# Fitting a minibinder to a DUF6527 family protein

The surface this binder covers includes an exposed strand edge, a neighboring patch rich in methionine, phenylalanine and leucine, a short helix and several loops. It belongs to a DUF6527 family protein from Pseudomonadota. The binder, 67 residues long, meets it mainly with its first strand and its helix.

Target sequence: MGGFTRISSILEKSGGMIFFECPGCSMLHGVNVEAEGRPRWGWNGSVDKPTFTPSIMVQFEQGEPPCTDLEMAEKIHRGEVVQTRVAKVCHSFVTDGRIQFLNDCTHHLAGQTVVIPPLEDDA

Starting binder sequence: QNLVWIFKIVYKAGDDPSAKADFYLDKDGKLYMKISYNGKEKEYVYDKILPFKKMNELALKEILKLQ

Backbone model:
């Protein structure tokens, strides 16, 4: 939903972006494969066993406890809730439908290679 | 300015410059997204906070439109 076109069991496309689910960080990773867009990745054209080049590095930061509504935002502003910033790193190569996670990943699959999982409906 | 930072995402292709997005919430419940890439910046405003997965998808799509 939301303007995505399923192009295989593991890939969705929206505009010049190809998306897949990352089993390490549990987020969709998107790579731009259009020649004019930046940042840009090369793609072997395979929808079932994609190779994207170069590496993909994704970093996330969020406050803990998270701010998800106005009530929490006001508490943080007033100093009643103090957040800790939590940083996460997902760094990988995607080759022939497999994700090779580098050792600097902050998730449980760091240093491992796994098959890209089938996409499911996301809420 | 009464903005509360809530989420940041950084994307990097190999050794290329990083693409970044930061999200903030204001006192009126509006969500601000500030994106940057290669010295270019743009700000967007939305009427309400979005789930983190939606913020991720939105950031990726809008970063491609920076010039």
């Amino acid at each position: 939903m939301g303007g995505f076109t399923r192009i295989s069991s593991i890939l969705e496309k929206s505009g010049g972006m190809i998306f897949f689910e990352c089993p390490g960080c549990s987020m969709l990773h998107g790579v731009n494969v259009e020649a004019e867009g930046r940042p840009r990745w090369g793609w072997n054209g395979s929808v079932d066993k994609p190779t994207f080049t170069p590496s993909i590095m994704v970093q996330f930061e969020q406050g803990e406890p998270p701010c998800t509504d106005l009530e929490m935002a006001e508490k943080i502003h007033r100093g009643e809730v103090v957040q800790t910033r939590v940083a996460k790193v997902c760094h990988s190569f995607v080759t022939d439908g497999r994700i090779q996670f580098l050792n600097d990943c902050t998730h449980h699959l760091a240093g491992q290679t796994v098959v890209i999982p089938p996409l499911e409906d996301d809420a | 300015q009464n903005l509360v930072w809530i989420f940041k995402i950084v994307y990097k292709a190999g050794d290329d410059p990083s693409a970044k997005a930061d999200f903030y919430l204001d006192k009126d419940g509006k969500l601000y997204m500030k994106i940057s890439y290669n010295g270019k910046e743009k700000e967007y405003v939305y009427d309400k906070i979005l789930p983190f997965k939606k913020m991720n998808e939105l950031a990726l799509k809008e970063i491609l439109k920076l010039q």

All structures and binding outcomes here are computational estimates, and none has been measured.

Each design makes one or more substitutions in the template, meaning the best binder so far, and is compared with it. The starting binder is the first template.

## Around the target's loops, helix and hydrophobic patch

Binder Tyr37, in the third strand, rests against target Arg38 and Pro39. What happens when Tyr37Phe removes its hydroxyl?

Result: Predicted binding is about the same, and the template stays. Phenylalanine keeps both contacts, which suggests that the hydroxyl adds little.

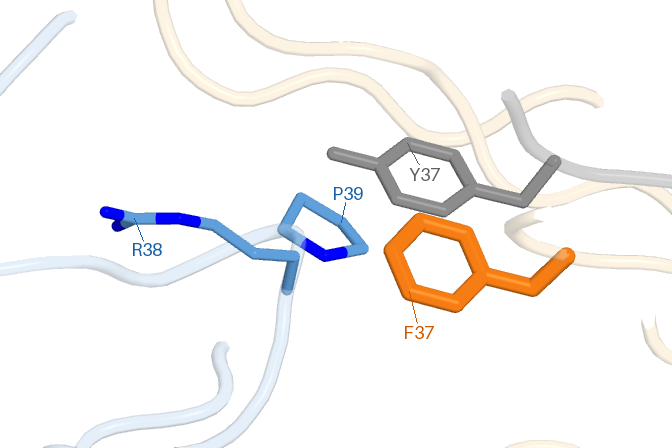
Tyr37Phe is shown with the old side chain in gray, the new one in orange, and target Arg38 and Pro39 in blue. In every panel, a dashed line is a polar contact in that particular model; the text counts only contacts that most of the models share.

Binder Val4, in the first strand, touches Ile76 and His77 of the target helix, while Gly14, just beyond that strand, forms a backbone hydrogen bond with target Ser55. How does Val4Ile/Gly14Leu fare?

Result: This design is a far poorer predicted binder and is set aside. Ile4 adds a contact with target Ala73, but Leu14 loses the Ser55 bond and only grazes target Pro39. Glycine may allow a backbone shape that leucine disfavors, though the two substitutions cannot be judged separately.

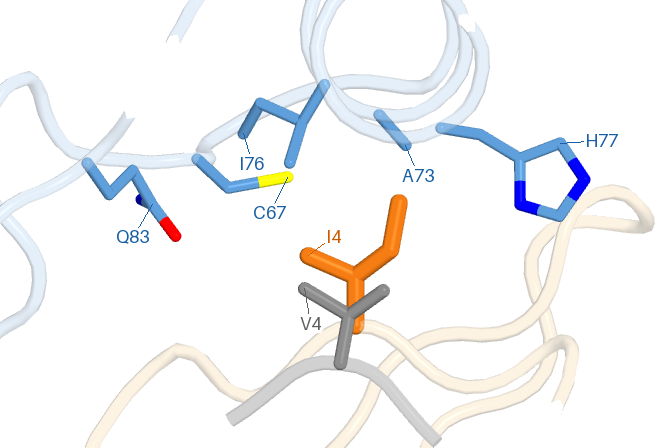
Val4Ile is shown near target Ala73, Ile76 and His77.

On the binder helix, Lys61 lies against target Phe4 and hydrogen-bonds to target Ser14. What does Lys61Ile do?

Result: Expected affinity hardly changes, so lysine stays. Isoleucine cannot make the hydrogen bond and only brushes target Phe4, Ser14 and Phe19, implying that the lysine's contacts are dispensable.

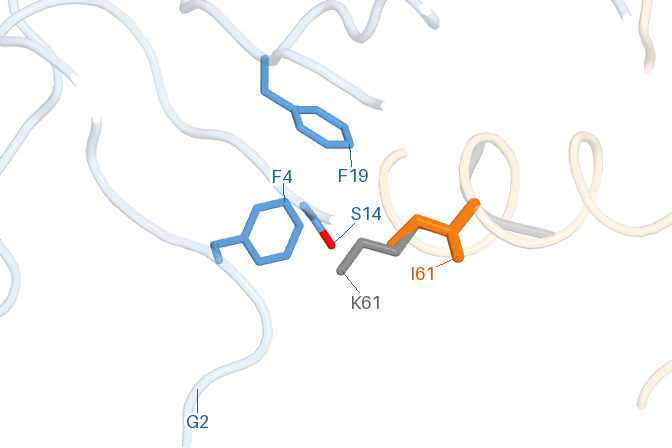
Lys61Ile is shown with target Phe4, Ser14 and Phe19.

In the same helix, Glu57 contacts target Phe4 and Leu28, and Leu60 sits on target Met17, Phe19 and Gly30. What follows from shortening both with Glu57Ala/Leu60Val?

Result: Predicted binding is much weaker, and neither substitution is kept. Ala57 touches target Phe19 and Leu28, while Val60 retains only Met17. Valine may be too short to fill the hydrophobic patch, and it suits helices less well, but Ala57 could share responsibility.

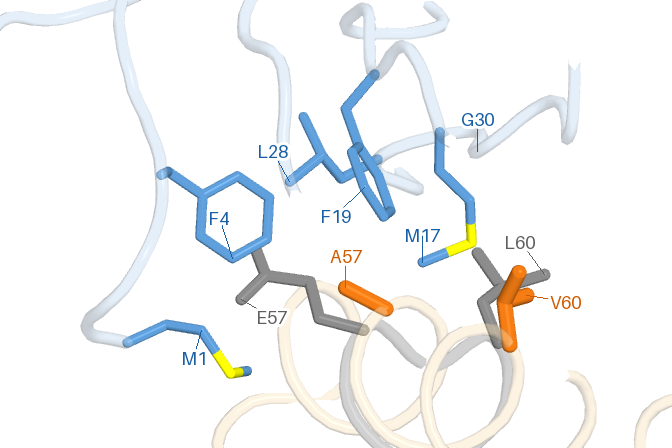
Glu57Ala/Leu60Val is shown against target Phe4, Met17, Phe19, Leu28 and Gly30.

## The paired strands and their flanks

Binder Phe52, early in the helix, leans on target Gln62 and Pro66. Does adding a hydroxyl through Phe52Tyr matter?

Result: The design is a comparable predicted binder and does not replace the template. Tyrosine meets the same residues, and its hydroxyl appears to find no partner on the target.

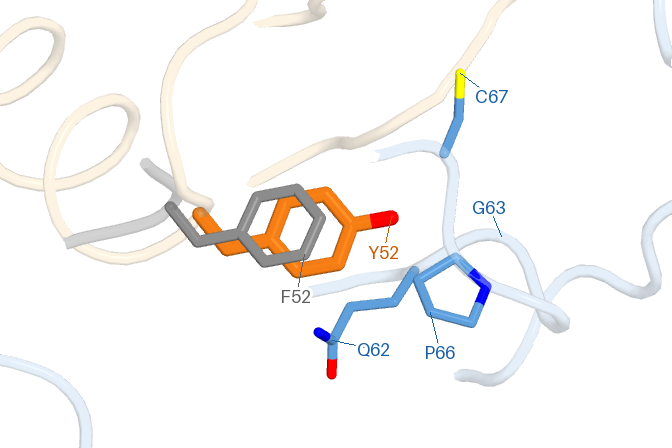
Phe52Tyr is shown beside target Gln62 and Pro66.

In the binder's first strand, Phe7 packs against target Phe60, and Lys8 both touches target Glu61 and pairs with its backbone. What is the effect of Phe7Asn/Lys8Tyr?

Result: The pair is expected to reduce affinity sharply and is dropped. Tyr8 preserves the Glu61 interactions, but Asn7 loses Phe60, and binder Ile9 loses target Val58. Lost hydrophobic packing is a plausible cause, although removing a positive charge beside Glu61 may also count.

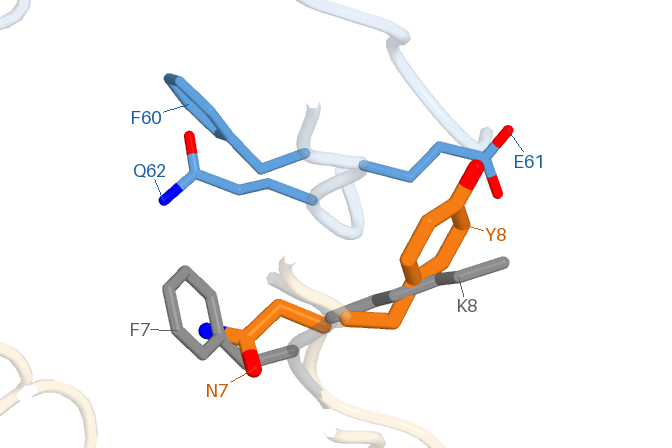
Phe7Asn/Lys8Tyr is shown with target Phe60, Glu61 and Gln62.

Back at binder Phe52, what if Phe52Arg replaces the ring lying on target Gln62 and Pro66 with a charged side chain?

Result: Predicted binding is essentially unchanged, and phenylalanine remains. Arginine trades the packing for a hydrogen bond to Gln62, so this site seems to accept either aromatic or polar contact.

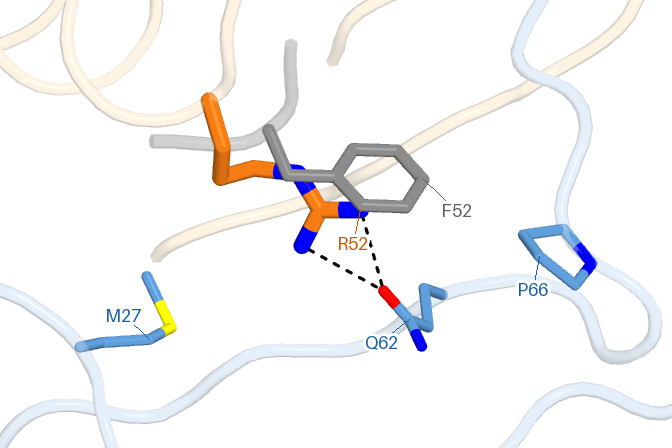
Phe52Arg is shown among target Met27, Gln62 and Pro66.

Binder Asn2 is in faint contact with target His77, while Lys12 lies against target Met57 and bonds to its backbone. How does Asn2Thr/Lys12Ile compare?

Result: It is predicted to weaken binding and is not carried forward. Thr2 settles against His77, and Ile12 keeps both Met57 interactions, so the contacts do not explain the decline.

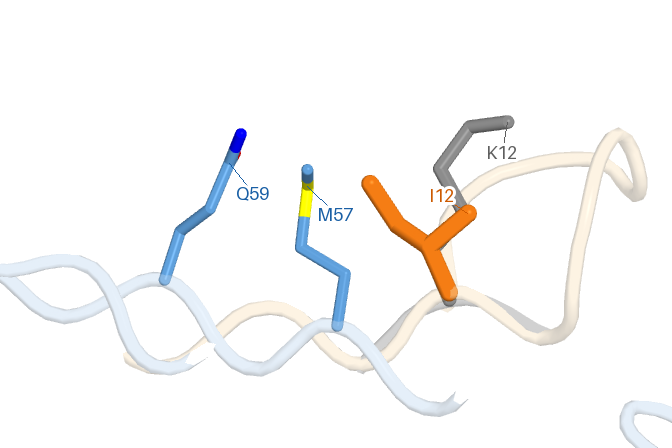
Lys12Ile is shown next to target Met57 and Gln59.

Binder Ile6 touches target Cys67, and Leu64, late in the binder helix, touches target Met17 and Asn32. What comes of Ile6Val/Leu64Met?

Result: Expected affinity is similar, leaving the template as it is. Both new residues keep the old contacts, as one might anticipate from modest exchanges among hydrophobic side chains.

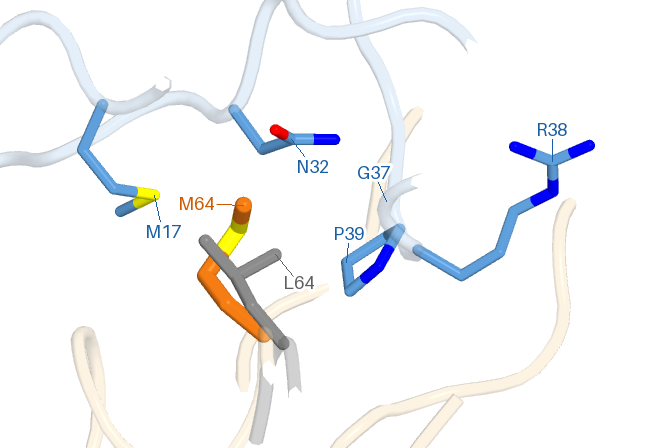
Leu64Met is shown near target Met17 and Asn32.

Ala13 ends the binder's first strand, with its methyl group against target Trp41 and Pro54. What does the larger side chain of Ala13Leu bring?

Result: Predicted binding is far weaker, so alanine stays. Leucine contacts target Pro39 and Trp41 but loses Pro54. Binder Gly14 gives up its bond to target Ser55, and binder Phe7 and Ile9 lose target Phe60 and Val58, respectively. The site probably lacks room for leucine, whose bulk disturbs packing along the strand.

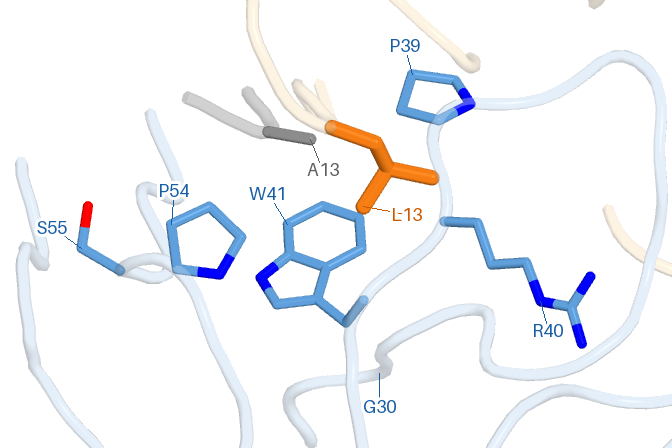
Ala13Leu is shown among target Pro39, Trp41, Pro54 and Ser55.

Nearby, binder Tyr11 rests on target Val58. What happens when Tyr11Gly removes the side chain?

Result: The design is a poorer predicted binder and is discarded. Gly11 has no stable target contact and the binder shifts, with Ile6, Phe7 and Ile9 losing their hold on target Cys67, Phe60 and Val58, respectively. Tyrosine likely helps seat the strand, which flexible glycine supports poorly.

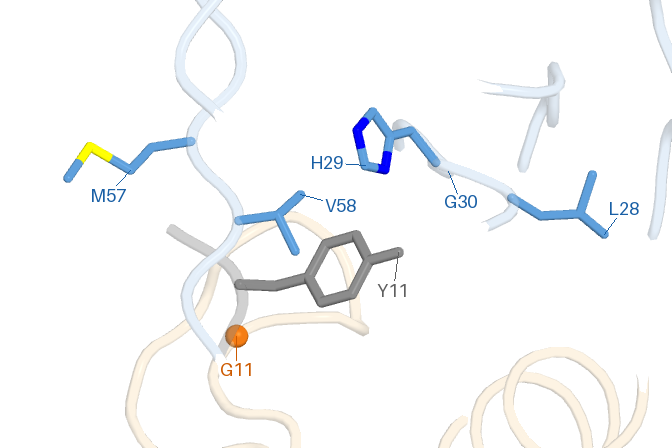
Tyr11Gly is shown with target His29, Gly30, Met57 and Val58.

Binder Lys8 lies alongside target Glu61, joined to it backbone to backbone. Does Lys8Arg, which keeps the positive charge, make a difference?

Result: Predicted binding is stronger, and this design becomes the template. Arg8 makes the same contacts. Elsewhere, binder Leu64 and Leu66 gain backbone hydrogen bonds to target Arg38 and binder Tyr37 reaches target Gly37, while binder Ile9 loses target Val58. Arginine's broad charged group may suit the neighboring glutamate, but the local contacts show no clear cause.

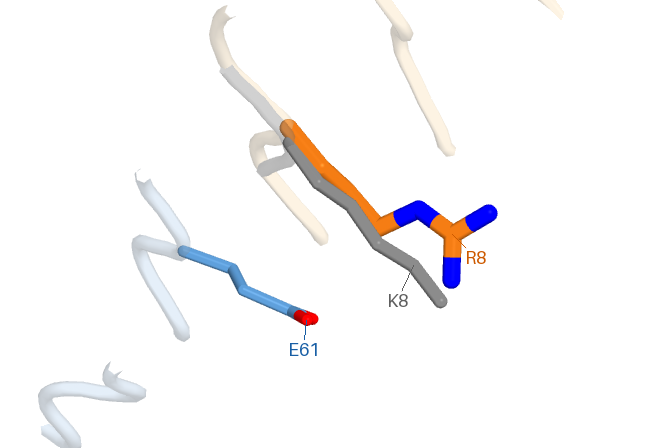
Lys8Arg is shown beside target Glu61.

## The binder helix and the rim of the interface

Binder Leu60 covers target Phe19 and Gly30 in this template. How does Leu60Asp affect the interface?

Result: It is predicted to weaken binding greatly, and leucine is retained. Aspartate still touches Phe19 and hydrogen-bonds to the Gly30 backbone, but binder Lys53 and Lys61 lose bonds to the target backbone. Burying a charge probably costs more than the new bond returns. Together with the earlier valine design, this points to a need for a sizable hydrophobic side chain.

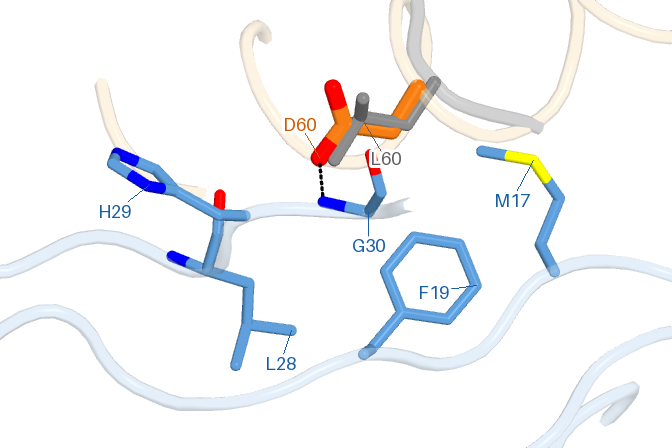
Leu60Asp is shown against target Met17, Phe19, Leu28 and Gly30.

Binder Ile6 contacts target Cys67, and Asp16, in a binder loop, skims target Arg40. What does Ile6Val/Asp16Val yield?

Result: Predicted binding stays about level, and neither substitution is adopted. Val6 exchanges the Cys67 contact for a backbone hydrogen bond with target Gly63, while Val16 only brushes target Pro39. Gains and losses elsewhere may cancel out.

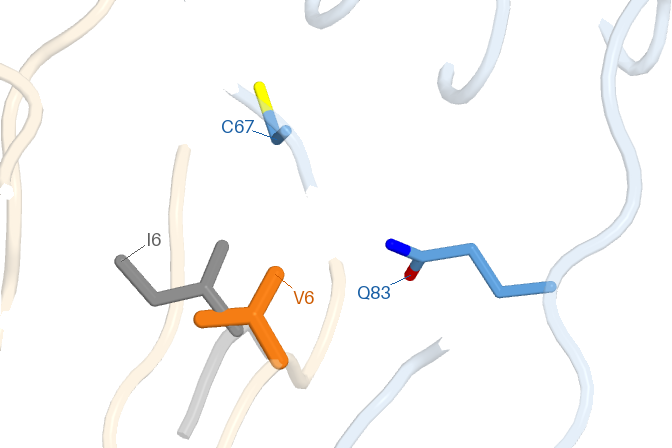
Ile6Val is shown near target Cys67 and Gln83.

Binder Glu57 lies against target Leu28. What if Glu57Asp shortens it by one carbon?

Result: The substitution is expected to enhance affinity and joins Arg8 in the template. Asp57 scarcely reaches Leu28. Farther away, binder Asn2 and Ile6 gain backbone hydrogen bonds to target His77 and Gly63, and binder Phe7 meets target Gln62, though some packing nearby is lost. Drawing a carboxylate back from a hydrophobic surface may help. The Gly63 bond is unlikely to be the whole explanation, since it also appears in poorer designs such as Ala13Leu.

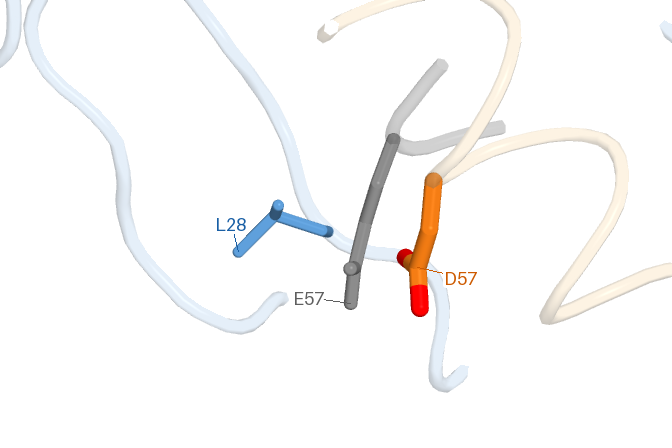
Glu57Asp is shown next to target Leu28.

Ile63, in the binder helix, makes no consistent contact with the target. Does moving its branch point through Ile63Leu matter?

Result: Predicted binding is weaker, so isoleucine stays. Leu63 lightly touches target Arg38 and Pro39. Although other contacts form, those just gained by binder Asn2, Ile6 and Phe7 disappear. This position may act indirectly, by influencing how the helix sits on the binder's own sheet.

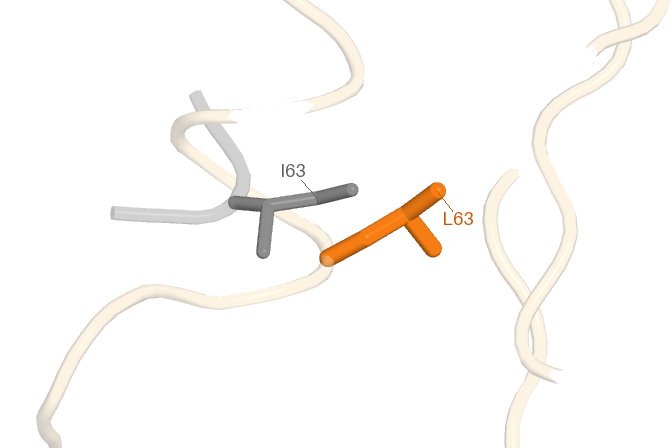
Ile63Leu is shown with no target residue close enough to draw.

Binder Tyr37 now only grazes target Asn32, Gly37, Arg38 and Pro39. What happens when Tyr37Ile takes away the ring?

Result: The design is a similar predicted binder, and tyrosine remains. Isoleucine keeps light contact with Arg38 and Pro39. As with phenylalanine earlier, the exact side chain seems to matter little.

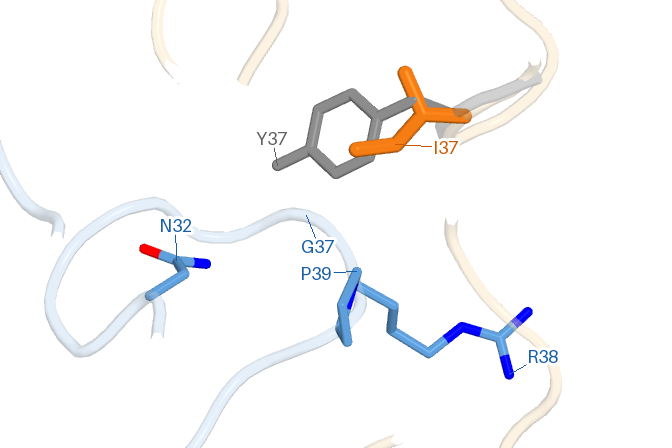
Tyr37Ile is shown with target Asn32, Gly37, Arg38 and Pro39.

Binder Trp5 spreads over target Glu61, Gln62 and Arg85. Binder Asp16 now touches target Arg38 and Pro39 and hydrogen-bonds to the backbone of target Arg40. How does Trp5Leu/Asp16Glu fare?

Result: The pair is predicted to strengthen binding, and both enter the template. Leu5 loses the tryptophan's packing but has a backbone hydrogen bond to Arg85. Glu16 keeps the Arg40 bond and forms a salt bridge with Arg38. Glutamate's longer reach offers a reasonable explanation, but neither substitution is tested alone.

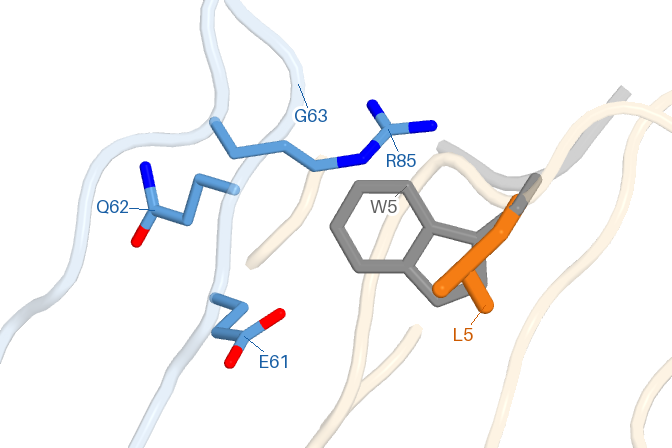
Trp5Leu is shown near target Glu61, Gln62, Gly63 and Arg85.

## The interface as a whole

The best design carries Trp5Leu/Lys8Arg/Asp16Glu/Glu57Asp. It is a far better predicted binder than the starting one, and its interface is modelled with confidence.

Final binder sequence: QNLVLIFRIVYKAGDEPSAKADFYLDKDGKLYMKISYNGKEKEYVYDKILPFKKMNDLALKEILKLQ

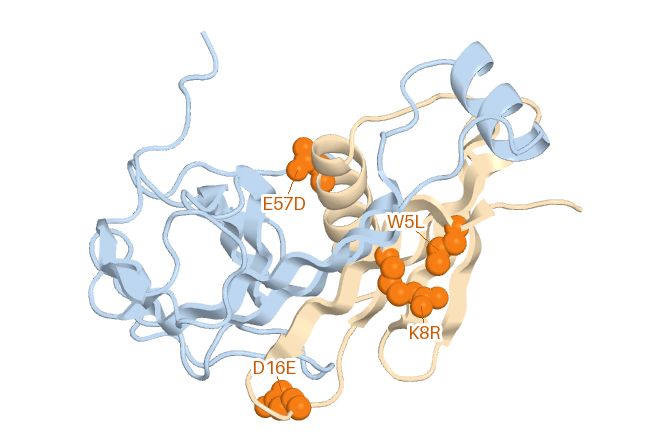
The final complex is shown with the target in pale blue, the binder in pale orange and the side chains that differ from the start as orange spheres.

The predictions favor a binder that pairs with the target's strand edge, the backbones of binder positions 6, 8, 10, 12 and 14 bonding to target Gly63, Glu61, Gln59, Met57 and Ser55. Along that strand, they favor a large side chain such as Tyr11 over target Val58 and a small one, Ala13, against target Trp41 and Pro54. Binder Phe7 and Gly14 also look worth keeping, though that evidence comes from paired substitutions. On the binder helix, hydrophobic Leu60 appears to anchor the patch around target Phe19, and isoleucine is preferred to leucine at position 63.

Among charged binder residues, the predictions prefer Arg8 beside target Glu61, the shorter Asp57 near target Leu28 and, together with Leu5, a Glu16 that reaches target Arg38. Binder positions 6, 37, 52, 61 and 64 tolerate the alternatives tried. What the predictions most clearly disfavor is adding bulk at position 13, stripping the side chain from position 11 or placing a negative charge at position 60.